# Reading a minibinder's interface with a thioesterase domain

A tyrosine on a strand of the target, a bacterial thioesterase domain-containing protein, offers a partner two things: a backbone for hydrogen bonding and an aromatic ring to lean against. Here that partner is a 69-residue minibinder.

Target sequence: MEHVATVRVIFGDTDAAGIVYYGNYLRWFEVGRAELMRRKGFSYLDTMERGVLLPVIESGALYHASARYDDVLRIHAEVRDVRGVRLTFGYRIERDDGTTLATGHTVHAFTGRDGRPVRPPAEFRALSLSNDISRKEGD

Starting binder: LEVKVDEKQLPFEVREKFEGNAIRLIIKQEKKNADGSYQFEEDITVKGDKEPELLSKKDNEFTYLVPLN

Structure prediction before any mutation:
């Protein structure tokens, strides 16, 4: 996974006890995938102009430790899989002291403007050839 | 959609899957208490624009249906 973004927790991210609302990690996952794809030369706006959208159809997150106001978070992201009409990202968010706070994934579908599945553009299909995914776990 | 879980419940997993006009939300506690039980109900709050429906509750796993409209 590549470190693609760094964010500082603000009061708007926390409850009254100063602990981060866990839904904010999904927002930080989006920050991560947006920066990752930007670094790979992809434009979300260009993709949309071509009539192809990438709605999230599934997310999952495993929360390991709490984050608090003023923590500095390092966001890591990778492309995990491009298969059929689906694109999967993986994420790891750590505090700047090296503590893993959350790990997770999002699954996206390639759709047209009408919401129906469409074939991924060629540049997205090419991601599976350059993907840095480790071998699957031994089962 | 807001999911609030007590810090004592760490680690825990949240999964969301879109199913038409609703989200299937799954919350799973990964760590057992020392006595082998799970401490889930008292420490979880799920809020959305519309009232979430608890579909199932099983040991360490809660499944909700959260309407989107």
């Amino acid at each position: 996974m590549e470190h693609v973004a760094t964010v500082r927790v603000i009061f708007g991210d926390t409850d009254a006890a100063g602990i981060v609302y866990y839904g904010n990690y999904l927002r930080w996952f989006e920050v991560g995938r947006a920066e990752l794809m930007r670094r790979k030369g992809f434009s979300y706006l260009d993709t949309m102009e071509r009539g192809v959208l990438l709605p999230v159809i599934e997310s999952g997150a495993l929360y390991h430790a709490s984050a608090r106001y003023d923590d500095v978070l390092r966001i890591h992201a990778e492309v995990r899989d491009v298969r059929g009409v689906r694109l999967t990202f993986g994420y790891r968010i750590e505090r700047d002291d090296g503590t893993t706070l959350a790990t997770g994934h999002t699954v996206h579908a390639f759709t047209g403007r009408d919401g129906r599945p469409v074939r991924p553009p060629a540049e997205f299909r090419a991601l599976s050839l350059s993907n840095d995914i480790s071998r699957k776990e031994g089962d | 959609l807001e999911v609030k879980v007590d810090e004592k419940q760490l680690p825990f997993e949240v999964r969301e899957k879109f199913e038409g006009n609703a989200i299937r939300l799954i919350i799973k506690q990964e760590k057992k208490n020392a006595d082998g039980s799970y401490q889930f109900e008292e420490d979880i709050t799920v809020k959305g624009d519309k009232e979430p429906e608890l579909l199932s509750k099983k040991d360490n796993e809660f499944t909700y249906l959260v309407p989107l409209n």

No experiment supports the structures or binding outcomes below; all are computed predictions.

The tyrosine is target Tyr63. The binder's second strand runs alongside it, with binder Phe12, Val14, Glu16 and Phe18 making backbone hydrogen bonds to target Tyr63, Ala61, Ser59 and Ile57, respectively. The preceding binder loop adds contacts through Glu7 and Leu10. Each trial mutates the best design so far and is compared with it.

## Trial 1: Pro11→Val

Does Pro11→Val compromise binding?

Result: Yes, predicted binding is far worse. Pro11 sits just before the binder's pairing strand and only grazes target Leu62, Tyr63 and His64, yet the valine variant cannot be placed reliably. Proline's rigid ring may hold the loop in shape.

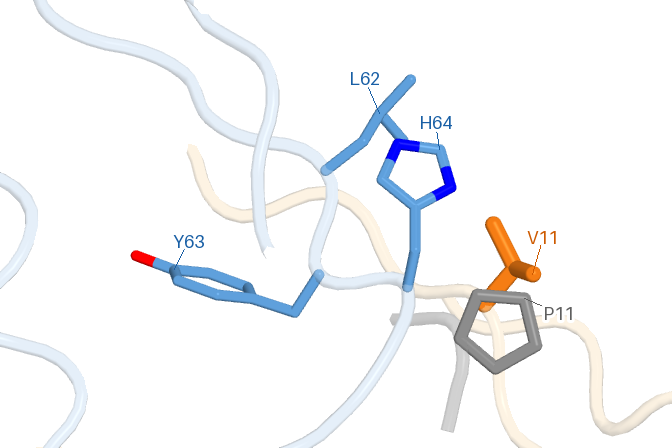
Pro11→Val near target Leu62, Tyr63 and His64, with the old side chain gray, the new one orange and target residues blue. Throughout, dashed lines are the polar contacts of just the one model drawn; the text follows the consensus of the predictions, so the two can differ.

## Trial 2: Glu7→His + Glu16→Gln

Is Glu7→His + Glu16→Gln worth pursuing?

Result: Not for predicted binding, which is about unchanged. Glu7 hydrogen-bonds to target Ser66 and forms a salt bridge with Arg68, whereas histidine rests against target Ile19, perhaps an even trade. Gln16 keeps the backbone bond to target Ser59. Neither mutation is retained.

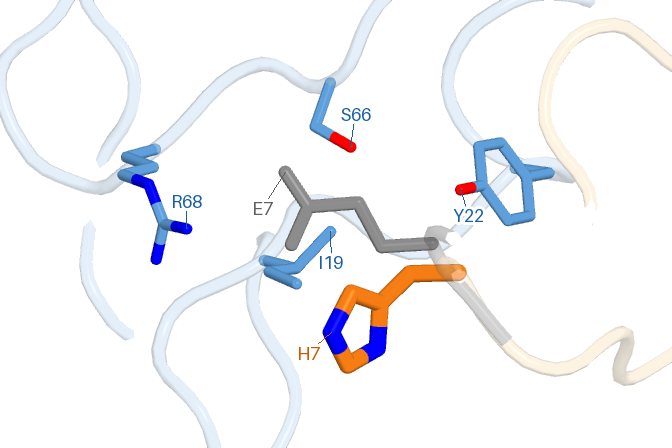
Glu7→His with target Ile19, Tyr22, Ser66 and Arg68.

## Trial 3: Glu16→Leu

Does Glu16→Leu sacrifice binding strength?

Result: Yes, modelled strength falls. Leucine preserves the backbone bond to target Ser59 but finds no partner for its hydrophobic side chain, and binder Arg15 loses its packing against target Gly60.

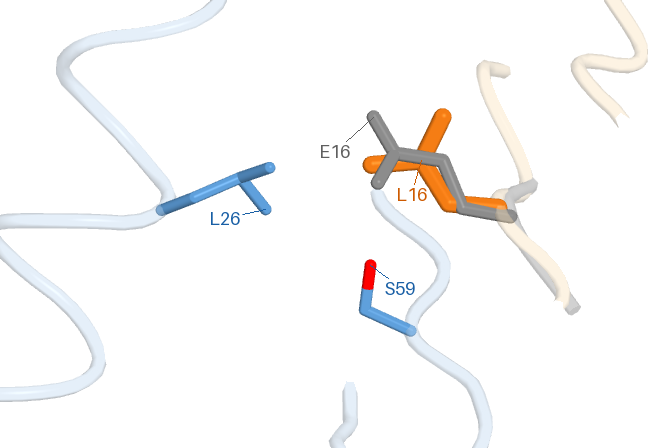
Glu16→Leu with target Leu26 and Ser59.

## Trial 4: Glu7→Trp

Would Glu7→Trp make binding weaker or stronger?

Result: Weaker, by prediction. Tryptophan lies against target Ile19, Tyr63 and Ser66 but gives up glutamate's hydrogen bond and salt bridge, while binder Leu10 loses touch with target Ser66. Bulk apparently cannot replace those interactions.

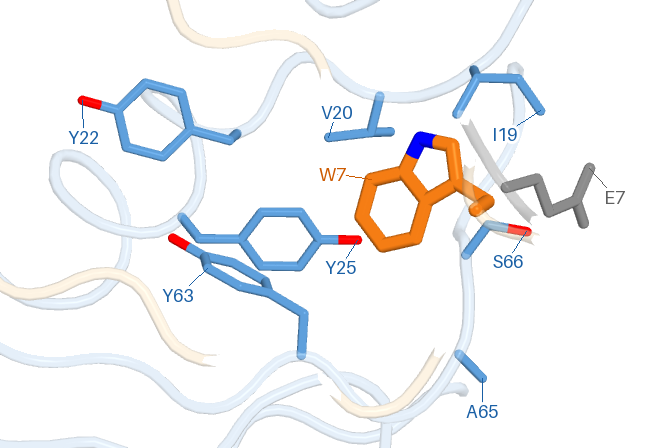
Glu7→Trp among target residues including Ile19, Tyr22, Tyr63 and Ser66.

## Trial 5: Gln9→Leu + Glu16→Arg

Should Gln9→Leu + Glu16→Arg leave binding intact or change it?

Result: Predicted binding changes for the better, and both mutations carry forward. Arg16 keeps the backbone bond to target Ser59 and reaches Leu26 on a target helix, although binder Arg15 eases away from target Gly60. Loop position 9 has no lasting contact before or after. Arginine's reach is a plausible explanation, but this trial cannot separate the two mutations.

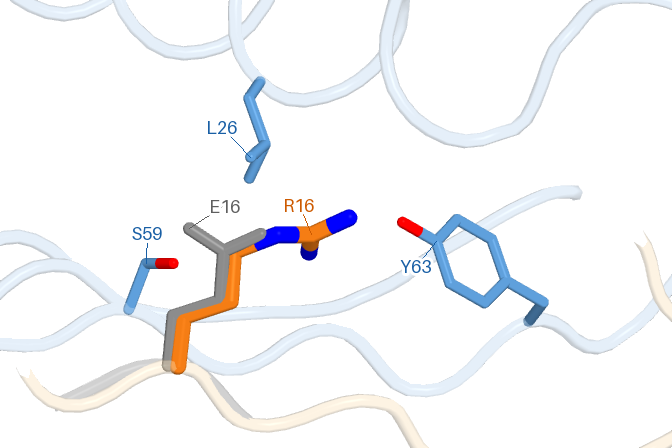
Glu16→Arg with target Leu26, Ser59 and Tyr63.

## Trial 6: Glu7→His

What happens to binding with Glu7→His alone?

Result: Computed binding stays roughly put, so Glu7 remains. Histidine again exchanges the polar links to target Ser66 and Arg68 for contact with Ile19, and binder Leu10 now meets target Tyr22. Gains and losses seem to cancel.

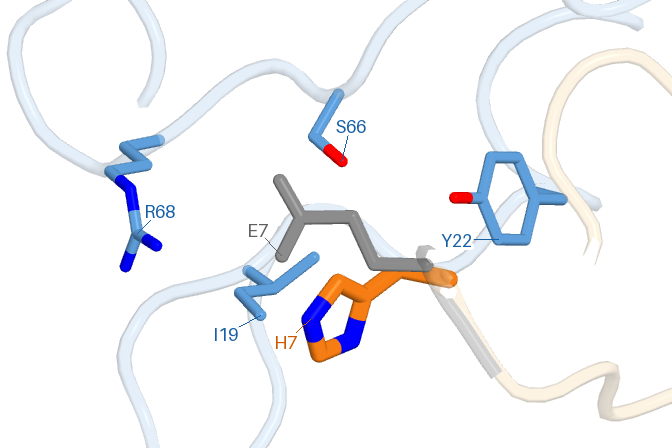
Glu7→His beside target Ile19, Tyr22, Ser66 and Arg68.

## Trial 7: Arg15→Glu

Does Arg15→Glu compromise binding?

Result: Yes, the predicted loss is large. Arg15, on the pairing strand, merely brushes target Ser59 and Gly60, but glutamate leaves no convincing bound arrangement. Target Glu58 is nearby, so the charge reversal may introduce repulsion.

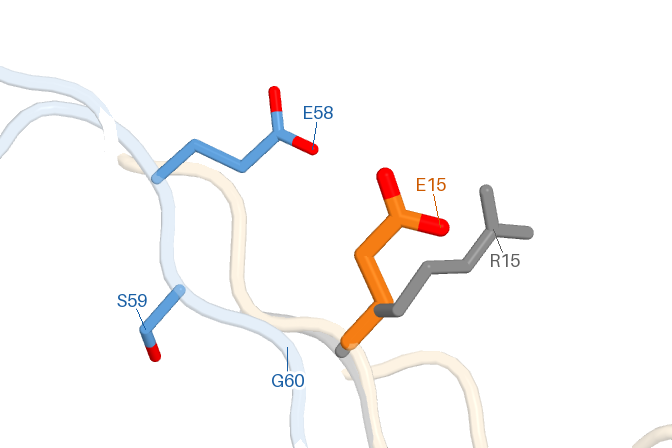
Arg15→Glu, overlaid on the earlier design's pose, with target Glu58, Ser59 and Gly60.

## Trial 8: Phe18→Leu

Is Phe18→Leu worth pursuing?

Result: Not for binding, which is predicted to be similar, so Phe18 stays. Leucine loses contact with target Val56 but keeps both the backbone bond and the packing with Ile57. This end of the strand appears not to need a ring.

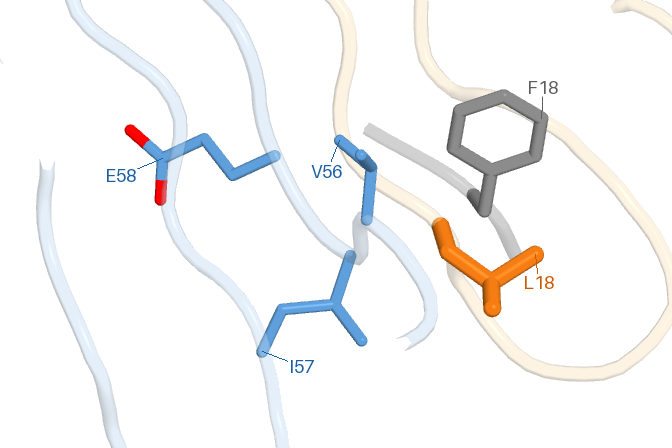
Phe18→Leu with target Val56, Ile57 and Glu58.

## Trial 9: Arg16→Glu + Asp59→Gly

Does Arg16→Glu + Asp59→Gly sacrifice binding strength?

Result: Yes, expected strength drops. Glutamate keeps the backbone bond to target Ser59 but no longer reaches Leu26. Binder position 59, in a loop, has no stable target contact in either form. The lost Leu26 contact may be responsible, though glycine could also loosen the binder.

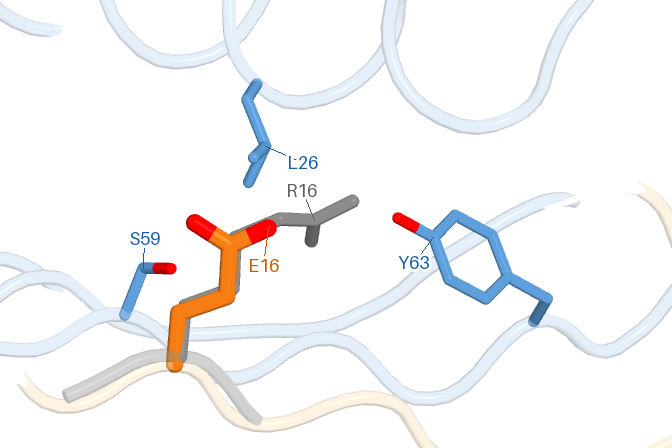
Arg16→Glu with target Leu26, Ser59 and Tyr63.

## Trial 10: Phe40→Lys

Would Phe40→Lys make binding weaker or stronger?

Result: Stronger, by prediction, and Lys40 is kept. Neither residue at this loop position steadily touches the target, and binder Leu10 loses its contact with target Ser66. The contacts do not explain the gain.

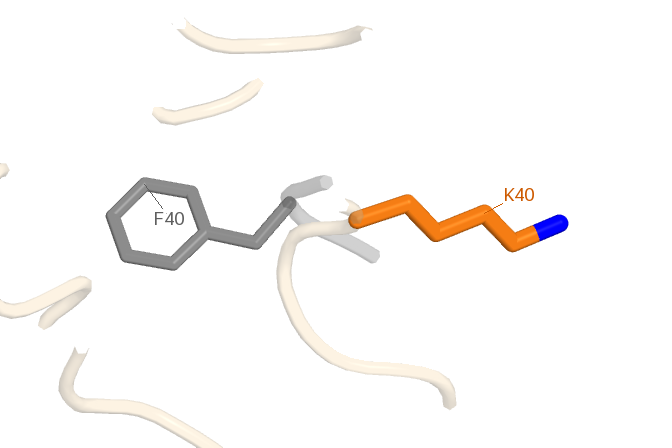
Phe40→Lys, with no target residue near enough to draw.

## Trial 11: Val14→Glu + Arg16→Tyr

Should Val14→Glu + Arg16→Tyr leave binding intact or change it?

Result: Modelled binding changes greatly for the worse. Val14 ordinarily lies against target Tyr63 and Arg16 against target Leu26, but this variant has no dependable placement. A charge beside the tyrosine ring, the replacement of flexible arginine, or both could be the cause.

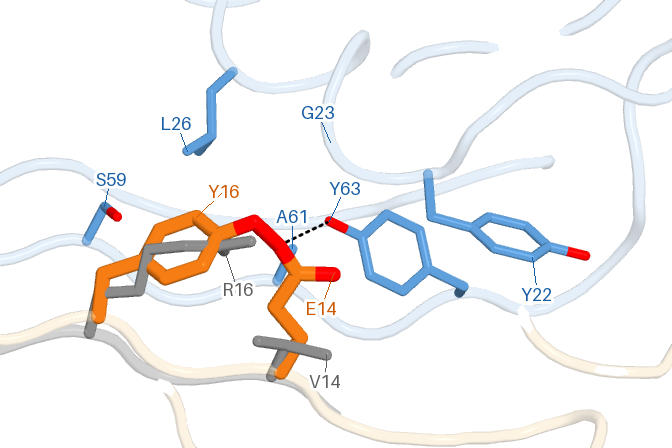
Val14→Glu + Arg16→Tyr among target residues including Leu26, Ser59, Ala61 and Tyr63.

## Trial 12: Phe12→Trp

What happens to binding with Phe12→Trp?

Result: Predicted binding decreases sharply. Like phenylalanine, tryptophan touches target Tyr22 and Tyr63 and bonds to the Tyr63 backbone, and binder Leu10 even gains target His64. These contacts do not account for the drop, though the larger ring may fit awkwardly.

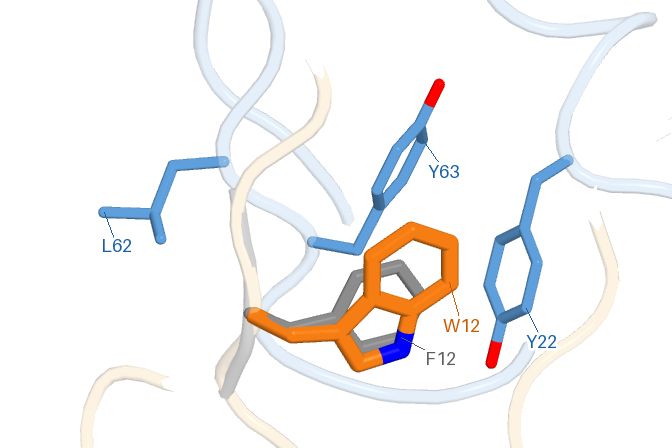
Phe12→Trp with target Tyr22, Leu62 and Tyr63.

## Trial 13: Leu10→Arg

Does Leu10→Arg compromise binding?

Result: Yes, computed binding is worse. Leucine nestles against target Tyr63 and Ala65, while arginine lies along His64, Ala65 and Ser66. Binder Val3 gains backbone hydrogen bonds to target Tyr21 and Tyr22, and binder Val5 also meets Tyr22. However, binder Glu7, Arg16 and Glu30 lose their links to target Ser66, Leu26 and Leu62, respectively, suggesting an unhelpful shift across the interface.

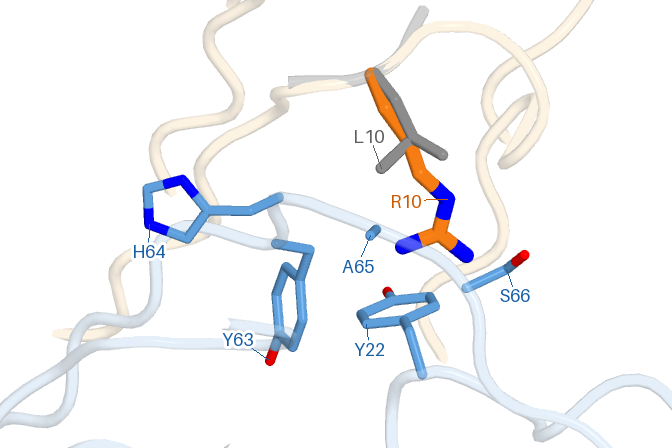
Leu10→Arg with target Tyr22, Tyr63, His64, Ala65 and Ser66.

## Trial 14: Phe12→Leu

Is Phe12→Leu worth pursuing?

Result: No, it is expected to bind worse. The backbone bond survives, but packing against target Tyr22 and Tyr63 disappears, and binder Glu13 leaves target Leu62. New contacts from binder Val5 and Leu10 to target Tyr22 and His64, respectively, seem a poor substitute for the ring.

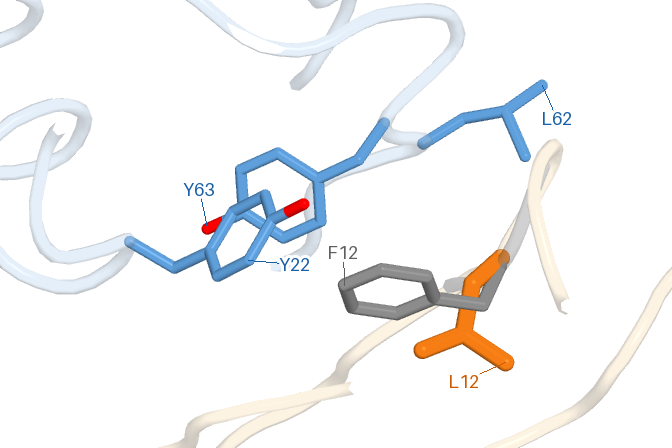
Phe12→Leu with target Tyr22, Leu62 and Tyr63.

## Trial 15: Phe12→Ala

Does Phe12→Ala sacrifice binding strength?

Result: Yes, a great deal of predicted strength. Alanine keeps the backbone bond, but its methyl group reaches neither target tyrosine. Binder Val5 and Leu10 gain the same contacts as in the previous trial, and binder Lys17 meets target Glu58. The steeper loss than with leucine suggests that filling this space matters.

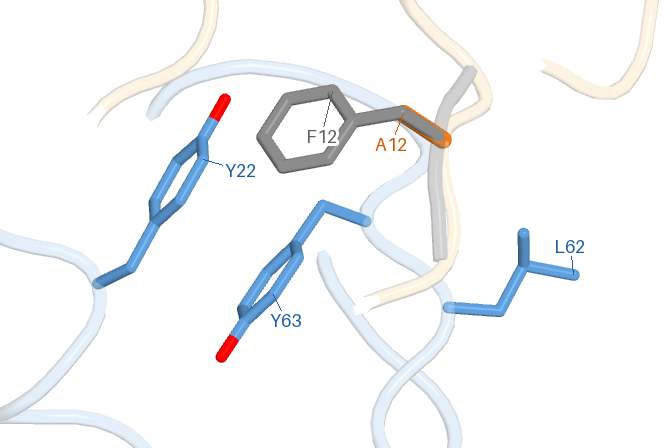
Phe12→Ala with target Tyr22, Leu62 and Tyr63.

## Trial 16: Glu13→Asp + Val14→Ile

Would Glu13→Asp + Val14→Ile make binding weaker or stronger?

Result: Much weaker, as modelled. Glu13 rests on target Leu62, which the shorter aspartate scarcely reaches. Ile14 retains valine's backbone bond to target Ala61 and its contact with Tyr63. Lost reach, extra bulk or both may explain why two conservative mutations cost so much.

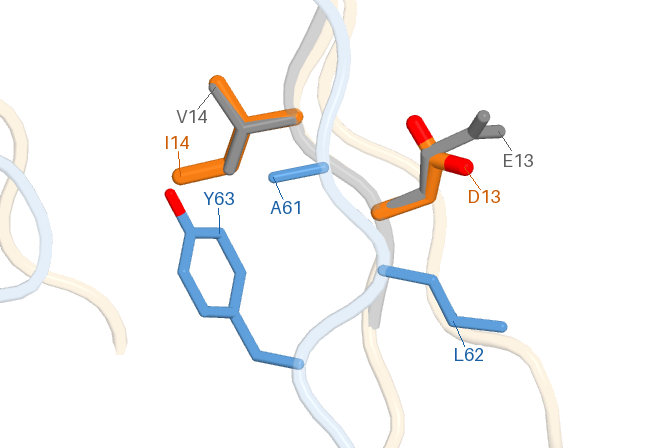
Glu13→Asp + Val14→Ile with target Ala61, Leu62 and Tyr63.

## Trial 17: Pro11→Thr

Should Pro11→Thr leave binding intact or change it?

Result: Predicted binding becomes far worse. Proline's glancing contact with target Leu62, Tyr63 and His64 gives way to an uncertain placement of the binder. Polar threonine fares like nonpolar valine, which points toward backbone shape as the cause.

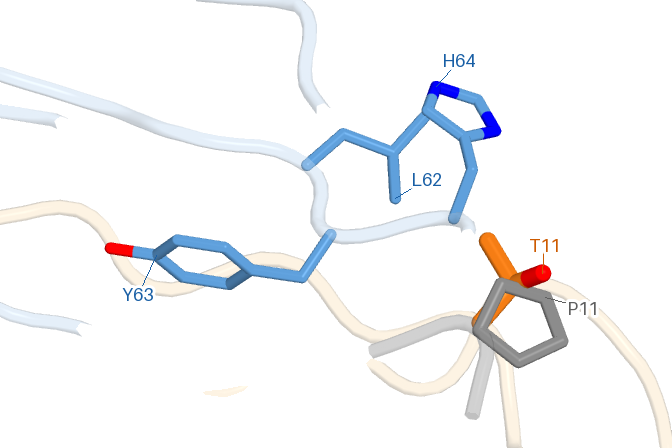
Pro11→Thr with target Leu62, Tyr63 and His64.

## Trial 18: Glu7→His

What happens to binding with Glu7→His, now that the binder carries Lys40?

Result: Predicted binding increases, and His7 is kept. In the best design so far, Glu7 has only its hydrogen bond to target Ser66. Histidine instead hydrogen-bonds to target Asp15 and Tyr22 and sits against Ile19 and Tyr22, while binder Leu10 also gains Tyr22. Having no salt bridge to surrender and new bonds to make may explain why a previously neutral mutation now helps.

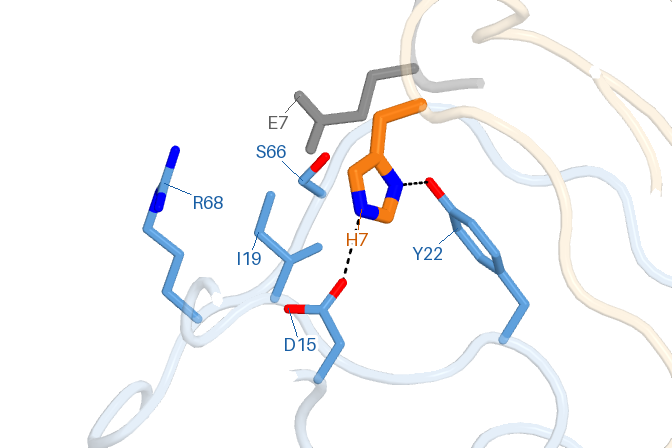
Glu7→His with target Asp15, Ile19, Tyr22, Ser66 and Arg68.

## Trial 19: Arg16→Gln

Does Arg16→Gln compromise binding?

Result: Yes, modelled binding weakens. Glutamine holds the backbone bond to target Ser59 but loses Leu26. This single mutation isolates a contribution from arginine, probably through its long side chain, although charge may matter too.

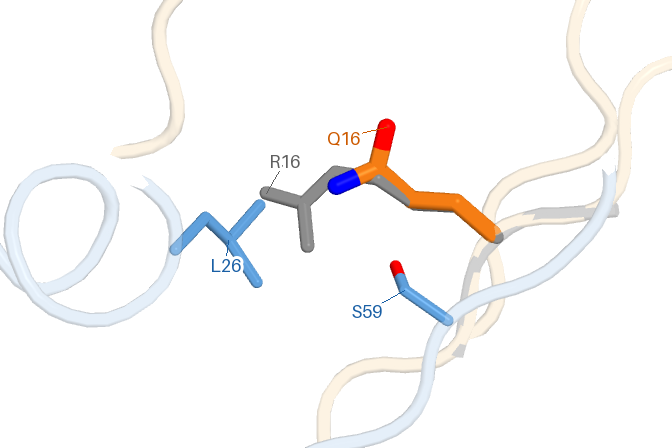
Arg16→Gln with target Leu26 and Ser59.

## The final design and what the target wants

The best design overall carries Glu7→His + Gln9→Leu + Glu16→Arg + Phe40→Lys. It is predicted to bind far better than the starting binder, with a confidently modelled interface.

Final binder: LEVKVDHKLLPFEVRRKFEGNAIRLIIKQEKKNADGSYQKEEDITVKGDKEPELLSKKDNEFTYLVPLN

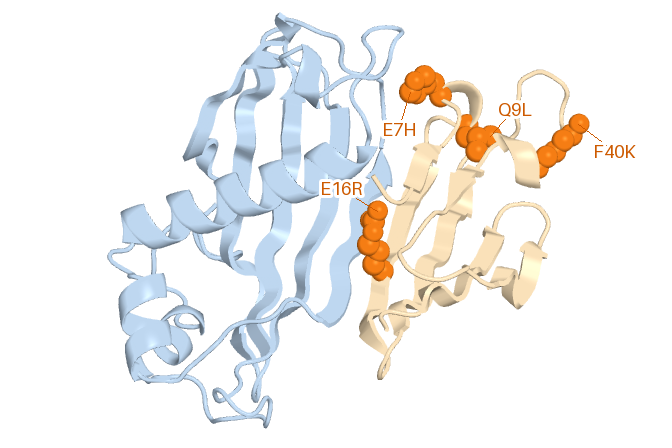
The whole final complex, with the target pale blue, the binder pale orange and side chains that differ from the start as orange spheres.

The predictions favor a binder strand paired with the target backbone from Ile57 to Tyr63, with closely fitted side chains around target Tyr22 and Tyr63. Binder Phe12 outperforms both larger and smaller replacements there, with nonpolar Leu10 and Val14 beside it. Further along, they favor binder Arg15, which ends up in a salt bridge with target Glu58, and Arg16, which reaches target Leu26. Either phenylalanine or leucine serves at binder position 18.

In the binder's loops, the predictions favor Pro11, lysine at 40 for reasons the contacts leave open, and His7 when it can hydrogen-bond to target Asp15 and Tyr22. They argue against tryptophan at 7, arginine at 10, glutamate at 15, and the pairs Glu13→Asp + Val14→Ile and Val14→Glu + Arg16→Tyr. They also counsel care with residues such as binder Pro11, which hardly touch the target yet may position those that do.